Side-chain swaps in a minibinder against an Onygenales ssDNA binding protein

The target was an ssDNA binding protein from Onygenales.

Target sequence: MRGLTTLTPLFRAPATSLPARNFSTTRANALARMSLIGNLGSQPELRATSSGRELVTYSLASNSGPRDNEQTSWWRITSFVPEGPSRDHLLNLPKGTMLYVEGDCTMRSYEDAEGKKNTALSITQRNYQVLKRGHDAQ

Starting binder: DEDVEGMSPEELIEAAEEALRRIVRRYSEKNERELLRLASKFIKLQMRQTEDKEELRRLLREMREFLASI

In silico complex, binder last:
């Protein structure tokens, strides 16, 4: 077997006699997946990383509780969808559009300037579905 | 028609995800309120990373009952 640029499937690990799946399975200290429904807080924004990789960010608002005492939770979502029609569609969704989103997530705790403990959720979009399109500005 | 009594917490979460996905495919303005209520419960359970099987079973049964009604 040559040690050059050979592509070997990760699911075969000849160094062990047991099924290779056990060696490929790892989990971070976070939720693996999350399903969300919410409304866009603003139009999605195109951004770039320091390395020049492009991404789209957006926030969803989920309302819960009784109608006279609703609480809003905010979810920040990153999409790495490449340039093309799918990205253009996402960037053109207006504020208030209701989305169903499936994503991969991690959860981090931090303290704010007042010493109050907070939780930040980082979600990477795998896919989304428009449930109800919002309205553009008048 | 899954037997929820025998499911692990991971299996219950996966089944709830699938139930929610099916409800979402049947989205209408008529069913929006209940869909959002169930999704909110599921999000809260996922954020708590609960392993309480009874809570998960209850949610899954609610979702499946709602799915059957729409």
């Amino acid at each position: 077997m040559r040690g050059l640029t050979t592509l070997t499937p990760l699911f075969r690990a000849p160094a062990t006699s047991l099924p290779a799946r056990n060696f490929s399975t790892t989990r971070a200290n976070a939720l693996a997946r999350m399903s969300l429904i919410g409304n866009l807080g603003s139009q999605p924004e195109l951004r770039a990383t320091s390395s020049g990789r492009e991404l789209v960010t957006y926030s969803l608002a989920s309302n819960s509780g009784p109608r006279d005492n609703e609480q809003t939770s905010w979810w920040r979502i990153t999409s790495f969808v490449p340039e093309g029609p799918s990205r253009d569609h996402l960037l053109n969704l207006p504020k208030g559009t209701m989305l169903y989103v499936e994503g991969d997530c991690t959860m981090r705790s931090y303290e704010d300037a007042e010493g109050k403990k907070n939780t930040a959720l980082s979600i990477t979009q795998r896919n989304y579905q428009v449930l109800k399109r919002g309205h553009d500005a008048q | 028609d899954e037997d929820v009594e025998g499911m692990s917490p991971e299996e219950l979460i996966e089944a709830a995800e699938e139930a929610l996905r099916r409800i979402v495919r049947r989205y209408s303005e008529k069913n929006e309120r209940e869909l959002l209520r169930l999704a909110s419960k599921f999000i809260k359970l996922q954020m708590r990373q609960t392993e309480d099987k009874e809570e998960l079973r209850r949610l899954l049964r609610e979702m499946r009952e709602f799915l059957a009604s729409i």

All structures and binding effects described here were predicted by computation, and none was measured.

1. The first design swapped M to K at position 47 and Q to M at position 49. In the starting binder, M47 on helix 3 rested against target M34 and W75, while loop residue Q49 grazed target A30. The predicted effect was a large loss of binding. No reliable bound arrangement emerged, so the starting binder remained the working design. Placing a charge on a hydrophobic patch was a plausible cause, though neither swap was tested alone.

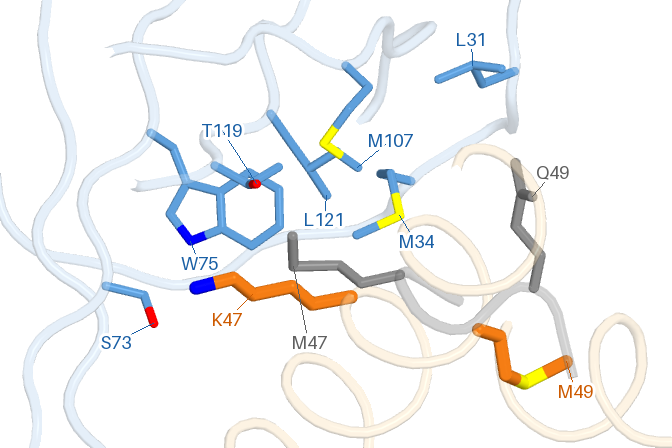
M to K at 47 and Q to M at 49 near target M34, W75 and M107, with old side chains gray, new ones orange and target residues blue. These views use one predicted model apiece and draw its polar contacts as dashes; the description keeps to bonds found in a majority of the models.

2. Next came L to M at position 20 and E to R at position 32. Binder L20 on helix 2 touched target Y100, and E32 on helix 3 touched target M98 and formed a salt bridge with target K132. The modelled interface bound worse, and both swaps were dropped. The packing contacts survived, but the binder shifted and R32 sat beside the positive K132. Turning attraction into repulsion probably contributed.

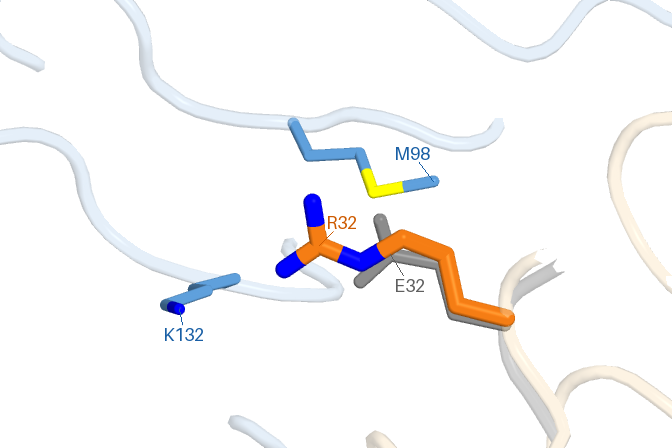
E to R at 32 beside target M98 and K132, with the old binder overlaid on the new pose.

3. This design swapped I to A at position 43, where the helix 3 isoleucine had leaned on target L36 and W75. The change was predicted to enhance affinity and entered the working design. A43 only brushed target M34, S35 and L36, but binder F42 now packed against target S35, and binder Q46 hydrogen-bonded to that serine's backbone. Removing a bulky, branched side chain may have let the helix settle against the strand.

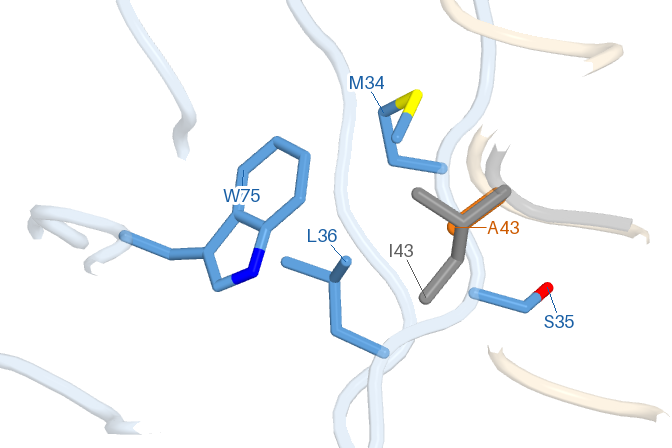
I to A at 43, with target M34, S35, L36 and W75.

4. The swaps were L to M at position 36 and E to R at position 51. Binder L36 on helix 3 touched target I37, while E51, in a loop, had no lasting partner. With these swaps, computed affinity rose, and both were kept. M36 reached target I37, G38 and S62, and R51 stayed free. Binder K44 gained a hydrogen bond to target S64, while binder M47 lost target M34. Methionine's flexible reach seemed the likelier explanation, but a charge effect from R51 could not be excluded.

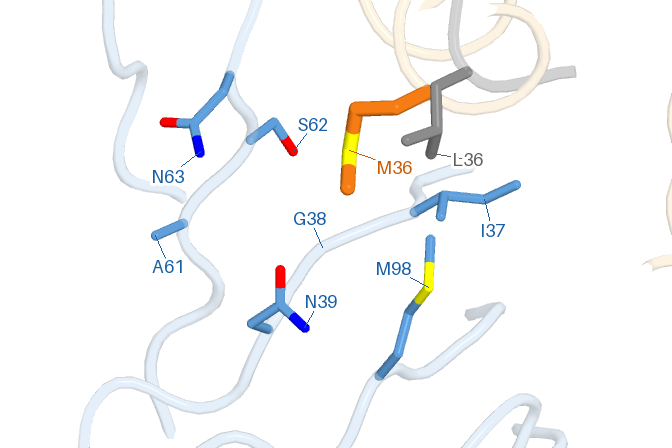
L to M at 36, with target I37, G38, S62 and M98.

5. Here the swap was E to V at position 32, replacing the glutamate that lay against target M98 and paired with target K132. Relative to the working design, it sharply reduced predicted binding and was discarded. V32 still touched M98, but the salt bridge was gone, and binder R21 came near the similarly charged target R33. Together with design 2, this suggested that packing alone could not replace the negative charge.

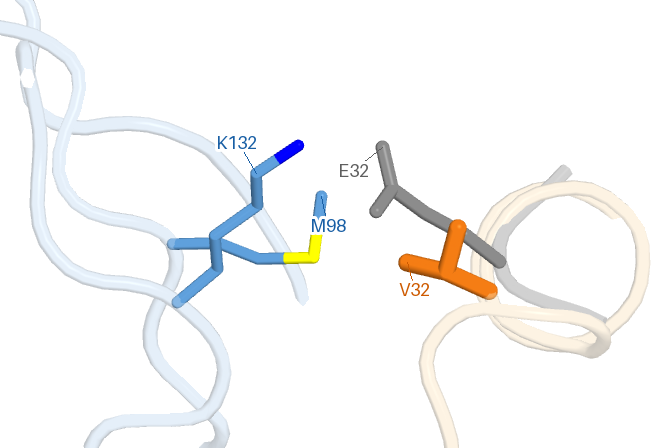
E to V at 32, with target M98 and K132.

6. This design swapped L to K at position 20, where leucine had rested on target Y100. The interface was predicted to bind worse, so leucine stayed. K20 touched target I37 and hydrogen-bonded to the side chain and backbone of target S35, which also bonded to binder E17. However, binder E17 and R21 lost their respective salt bridges to target R33 and E102, and binder Q46 lost its bond to the S35 backbone. The new polar contacts apparently did not repay what they displaced.

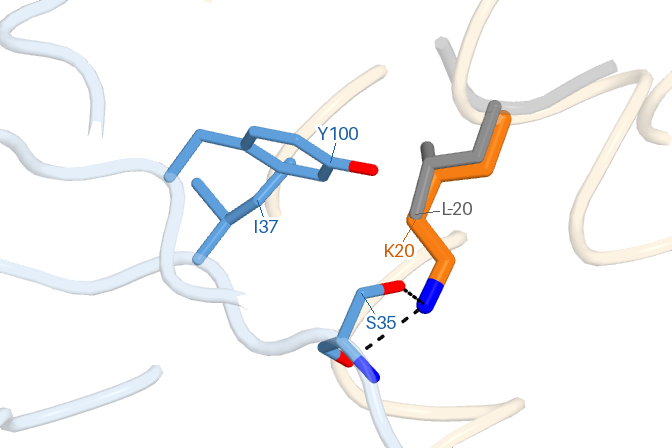
L to K at 20, with target S35, I37 and Y100.

7. The swap of Q to N at position 49 shortened a loop residue that only skimmed target M107. It was computed to be about neutral for affinity and was not adopted. N49 had no persistent target contact, suggesting that the glutamine's light touch had been worth little.

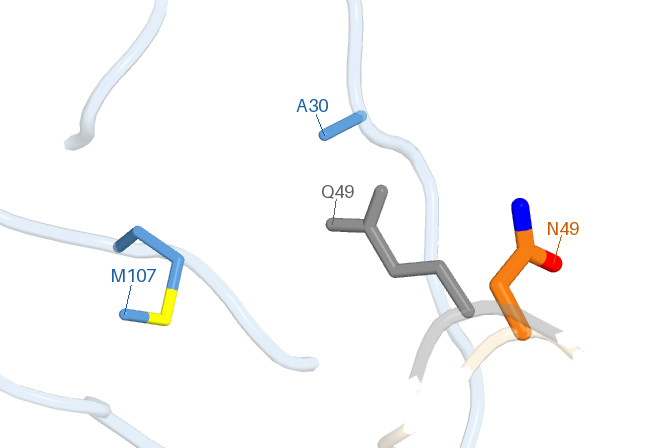
Q to N at 49, with target A30 and M107.

8. Next was V to L at position 24, a helix 2 residue seated against target Y100. With leucine there, expected affinity fell steeply, and valine was retained. L24 touched both Y100 and target L131, and binder M47 regained target M34, so the contacts did not explain the loss. The larger side chain may have fitted awkwardly in a space suited to valine.

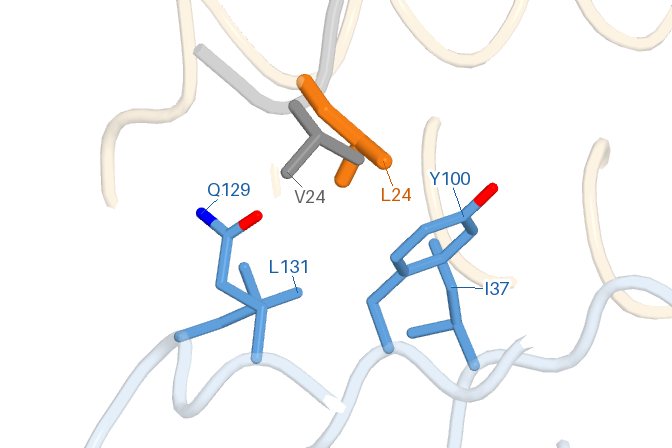
V to L at 24, with target I37, Y100, Q129 and L131.

9. This design combined E to R at position 17 with S to H at position 40. Binder E17 on helix 2 had a salt bridge to target R33, and S40 on helix 3 lightly touched target S62, N63 and S64. The pair improved predicted binding and was carried forward. H40 packed against all three residues and hydrogen-bonded to target S73. R17 lay against target R33 despite their like charges and hydrogen-bonded to target S35. Binder R21 also neared target R33, binder R33 lost a salt bridge to target E70, and binder M36 lost target G38 and S62. The added packing and hydrogen bonds presumably outweighed these costs, though neither swap could be credited alone.

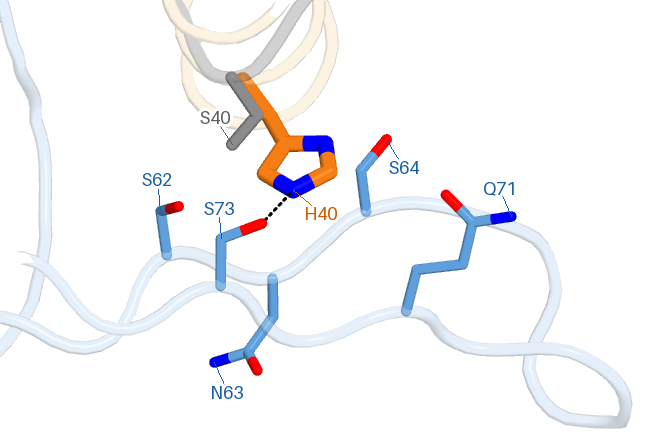
S to H at 40, with target S62, N63, S64, Q71 and S73.

10. The swaps were R to K at position 17 and A to L at position 39. Binder R17 had contacted target R33 and S35, and A39 on helix 3 sat against target I37. The modelled interface bound far worse, and neither swap was kept. K17 lost the packing and hydrogen bond but stayed near the positive target R33, while L39 spread over target S35, L36 and I37. The binder shifted, easing two like-charge approaches but breaking the bridge from its E32 to target K132. Leucine may have wedged the helix out of place, or lysine may have stood in poorly for arginine.

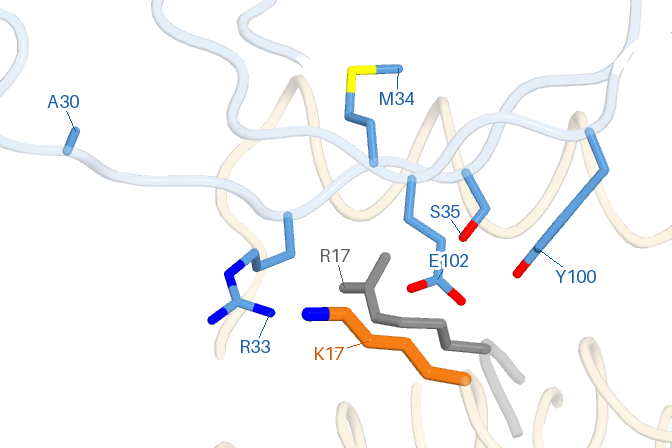
R to K at 17, with target R33, S35, Y100 and E102.

11. This design swapped R to G at position 26 on helix 2 and R to Q at position 48 on helix 3. Neither arginine had a stable target contact. The change was roughly affinity-neutral in the prediction, and the working design stood. Neither replacement engaged the target, which probably explained the tolerance.

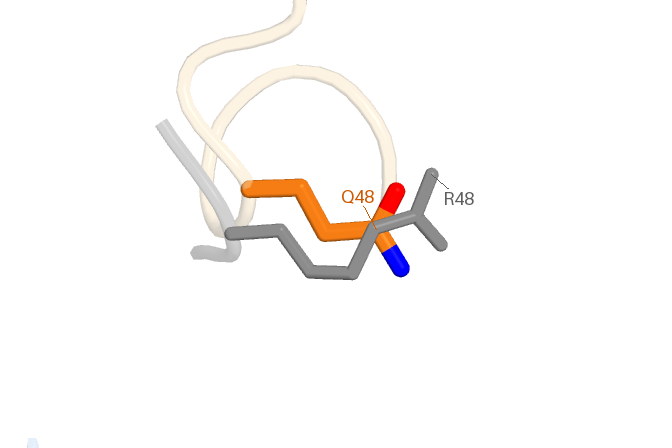
R to Q at 48, with no target residue near enough to draw.

12. Next came L to V at position 20 and L to D at position 35. Binder L20 packed against target Y100, and L35 on helix 3 against target I37. With both swaps, predicted affinity dropped greatly, so the leucines stayed. The binder could not be placed with confidence. Burying aspartate against isoleucine would likely have been costly, although shortening residue 20 could also have mattered.

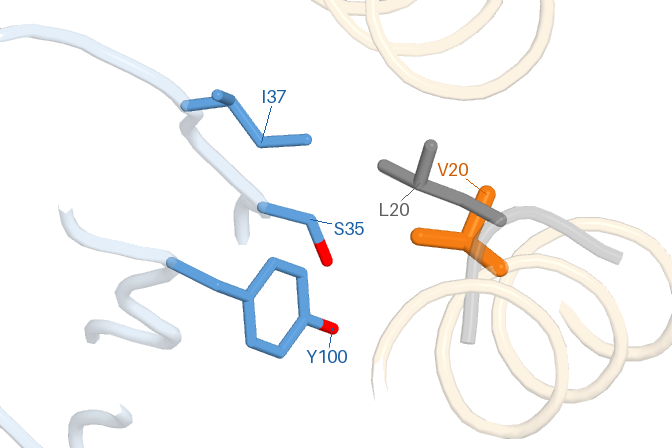
L to V at 20, with target S35, I37 and Y100.

13. Here R to Q at position 48 was paired with T to S at loop position 50. Neither original residue consistently touched the target. The swaps did essentially nothing to computed binding and were left out. Q48 and S50 also stayed off the interface, and a new hydrogen bond from binder H40 to the backbone of target S62 brought no evident benefit.

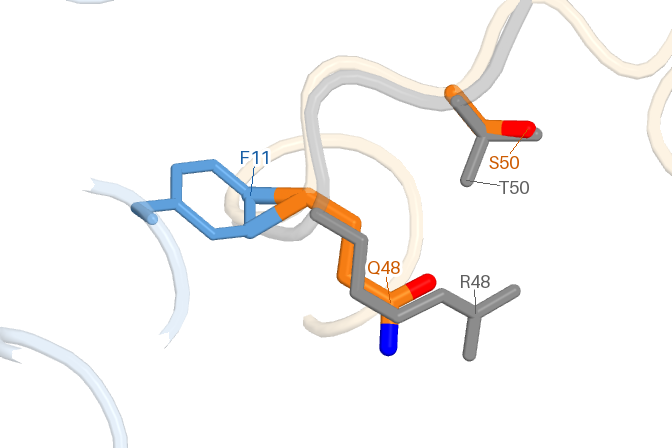
R to Q at 48 and T to S at 50, with target F11 and the old binder overlaid on the new pose.

14. This design combined A to M at position 16 on helix 2 with R to Q at position 48, both sites without a regular target partner. The interface was predicted to bind about as before, and the working design was unchanged. Even the longer methionine found no lasting contact, suggesting that position 16 lay outside the binding face.

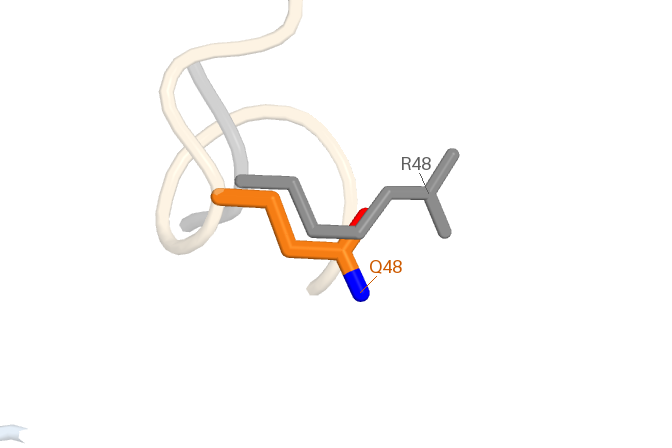
R to Q at 48, with no target residue within drawing range.

15. The swaps were K to I at position 44 and R to Q at position 48, both on helix 3. Binder K44 by then only grazed target S73, and R48 had no firm contact. The pair was modelled as about neutral for affinity and was not kept. I44 packed against target W75, while Q48 remained free. Extra hydrophobic contact with that tryptophan apparently added little.

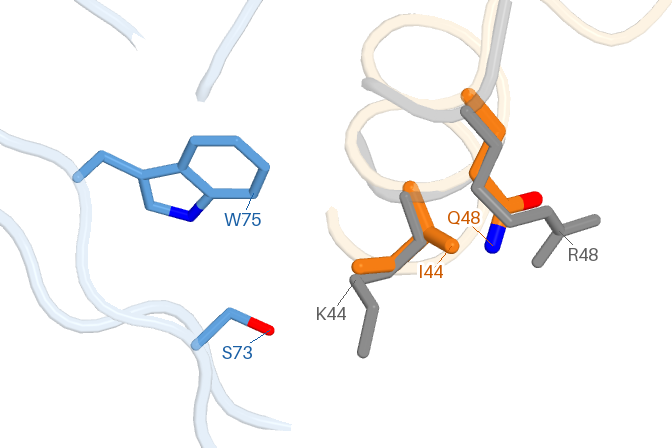
K to I at 44 and R to Q at 48, with target S73 and W75.

16. This design swapped H to N at position 40 and A to Q at position 43. Binder H40 had covered target S62 through S64 and bonded to target S73, while A43 had come to rest on target W75. Expected affinity held roughly steady, and the working design stayed. N40 touched target S64 and hydrogen-bonded to the backbone of target N63, and Q43 reached target M34, L36 and W75. Binder R17, V24 and M47 gained packing against target E102, L131 and M34, respectively. Position 43 could evidently hold more than alanine in this setting, so isoleucine's drawback may have been its branched shape.

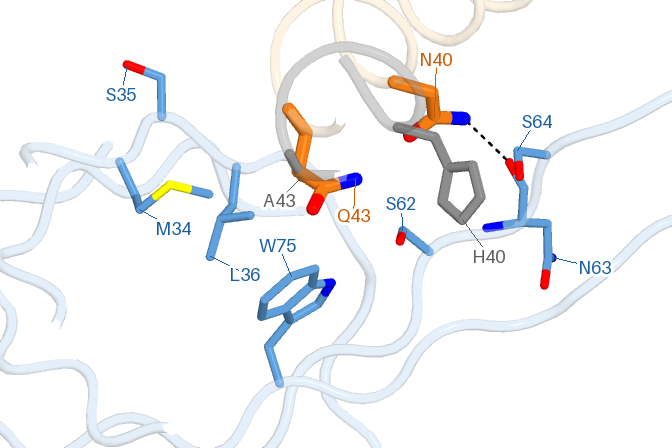
H to N at 40 and A to Q at 43, with target M34, L36, N63, S64 and W75.

The best overall was design 9, which had a confidently modelled interface and was predicted to bind far better than the starting binder. It carried E to R at 17, L to M at 36, S to H at 40, I to A at 43 and E to R at 51.

Final binder: DEDVEGMSPEELIEAAREALRRIVRRYSEKNERELMRLAHKFAKLQMRQTRDKEELRRLLREMREFLASI

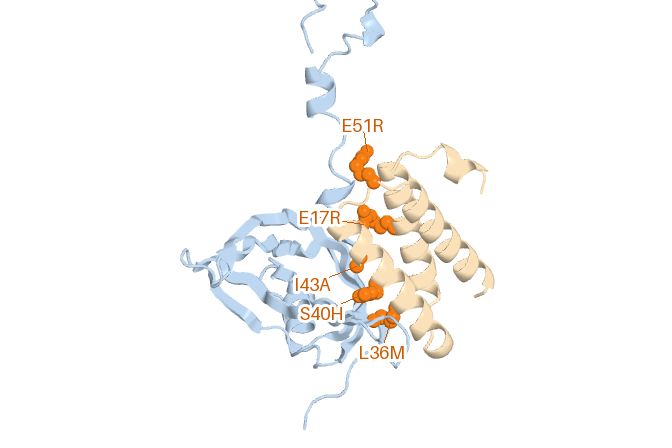
The whole final complex, with the target pale blue, the binder pale orange and side chains that differ from the start as orange spheres.

Against this target, the predictions favored closely fitted hydrophobic side chains along the strands: binder L20 and V24 on target Y100, binder L35, M36 and A39 on target I37, and binder A43 and M47 on target W75. They also favored an acidic residue at binder position 32, facing target K132. Binder Y27 on target L131 and K132, R21 paired with target E102, and Q46 bonded to the target S35 backbone completed the interface but were never varied.

At binder position 43, the predictions preferred alanine to isoleucine. At position 40 they suited a polar side chain able to pack and hydrogen-bond around target S62 through S64: histidine arrived together with R17, and asparagine did about as well alongside Q43. Binder positions 16, 26, 44, 48, 49 and 50 tolerated the swaps tried without predicted gain.

The predictions argued most directly against losing the binder's acid at 32, enlarging V24 to leucine and putting lysine at 20. Paired swaps also cast doubt on charges at 35 or 47, bulk at 39 and lysine at 17. Overall, they favored matching shape and charge over simply adding contacts.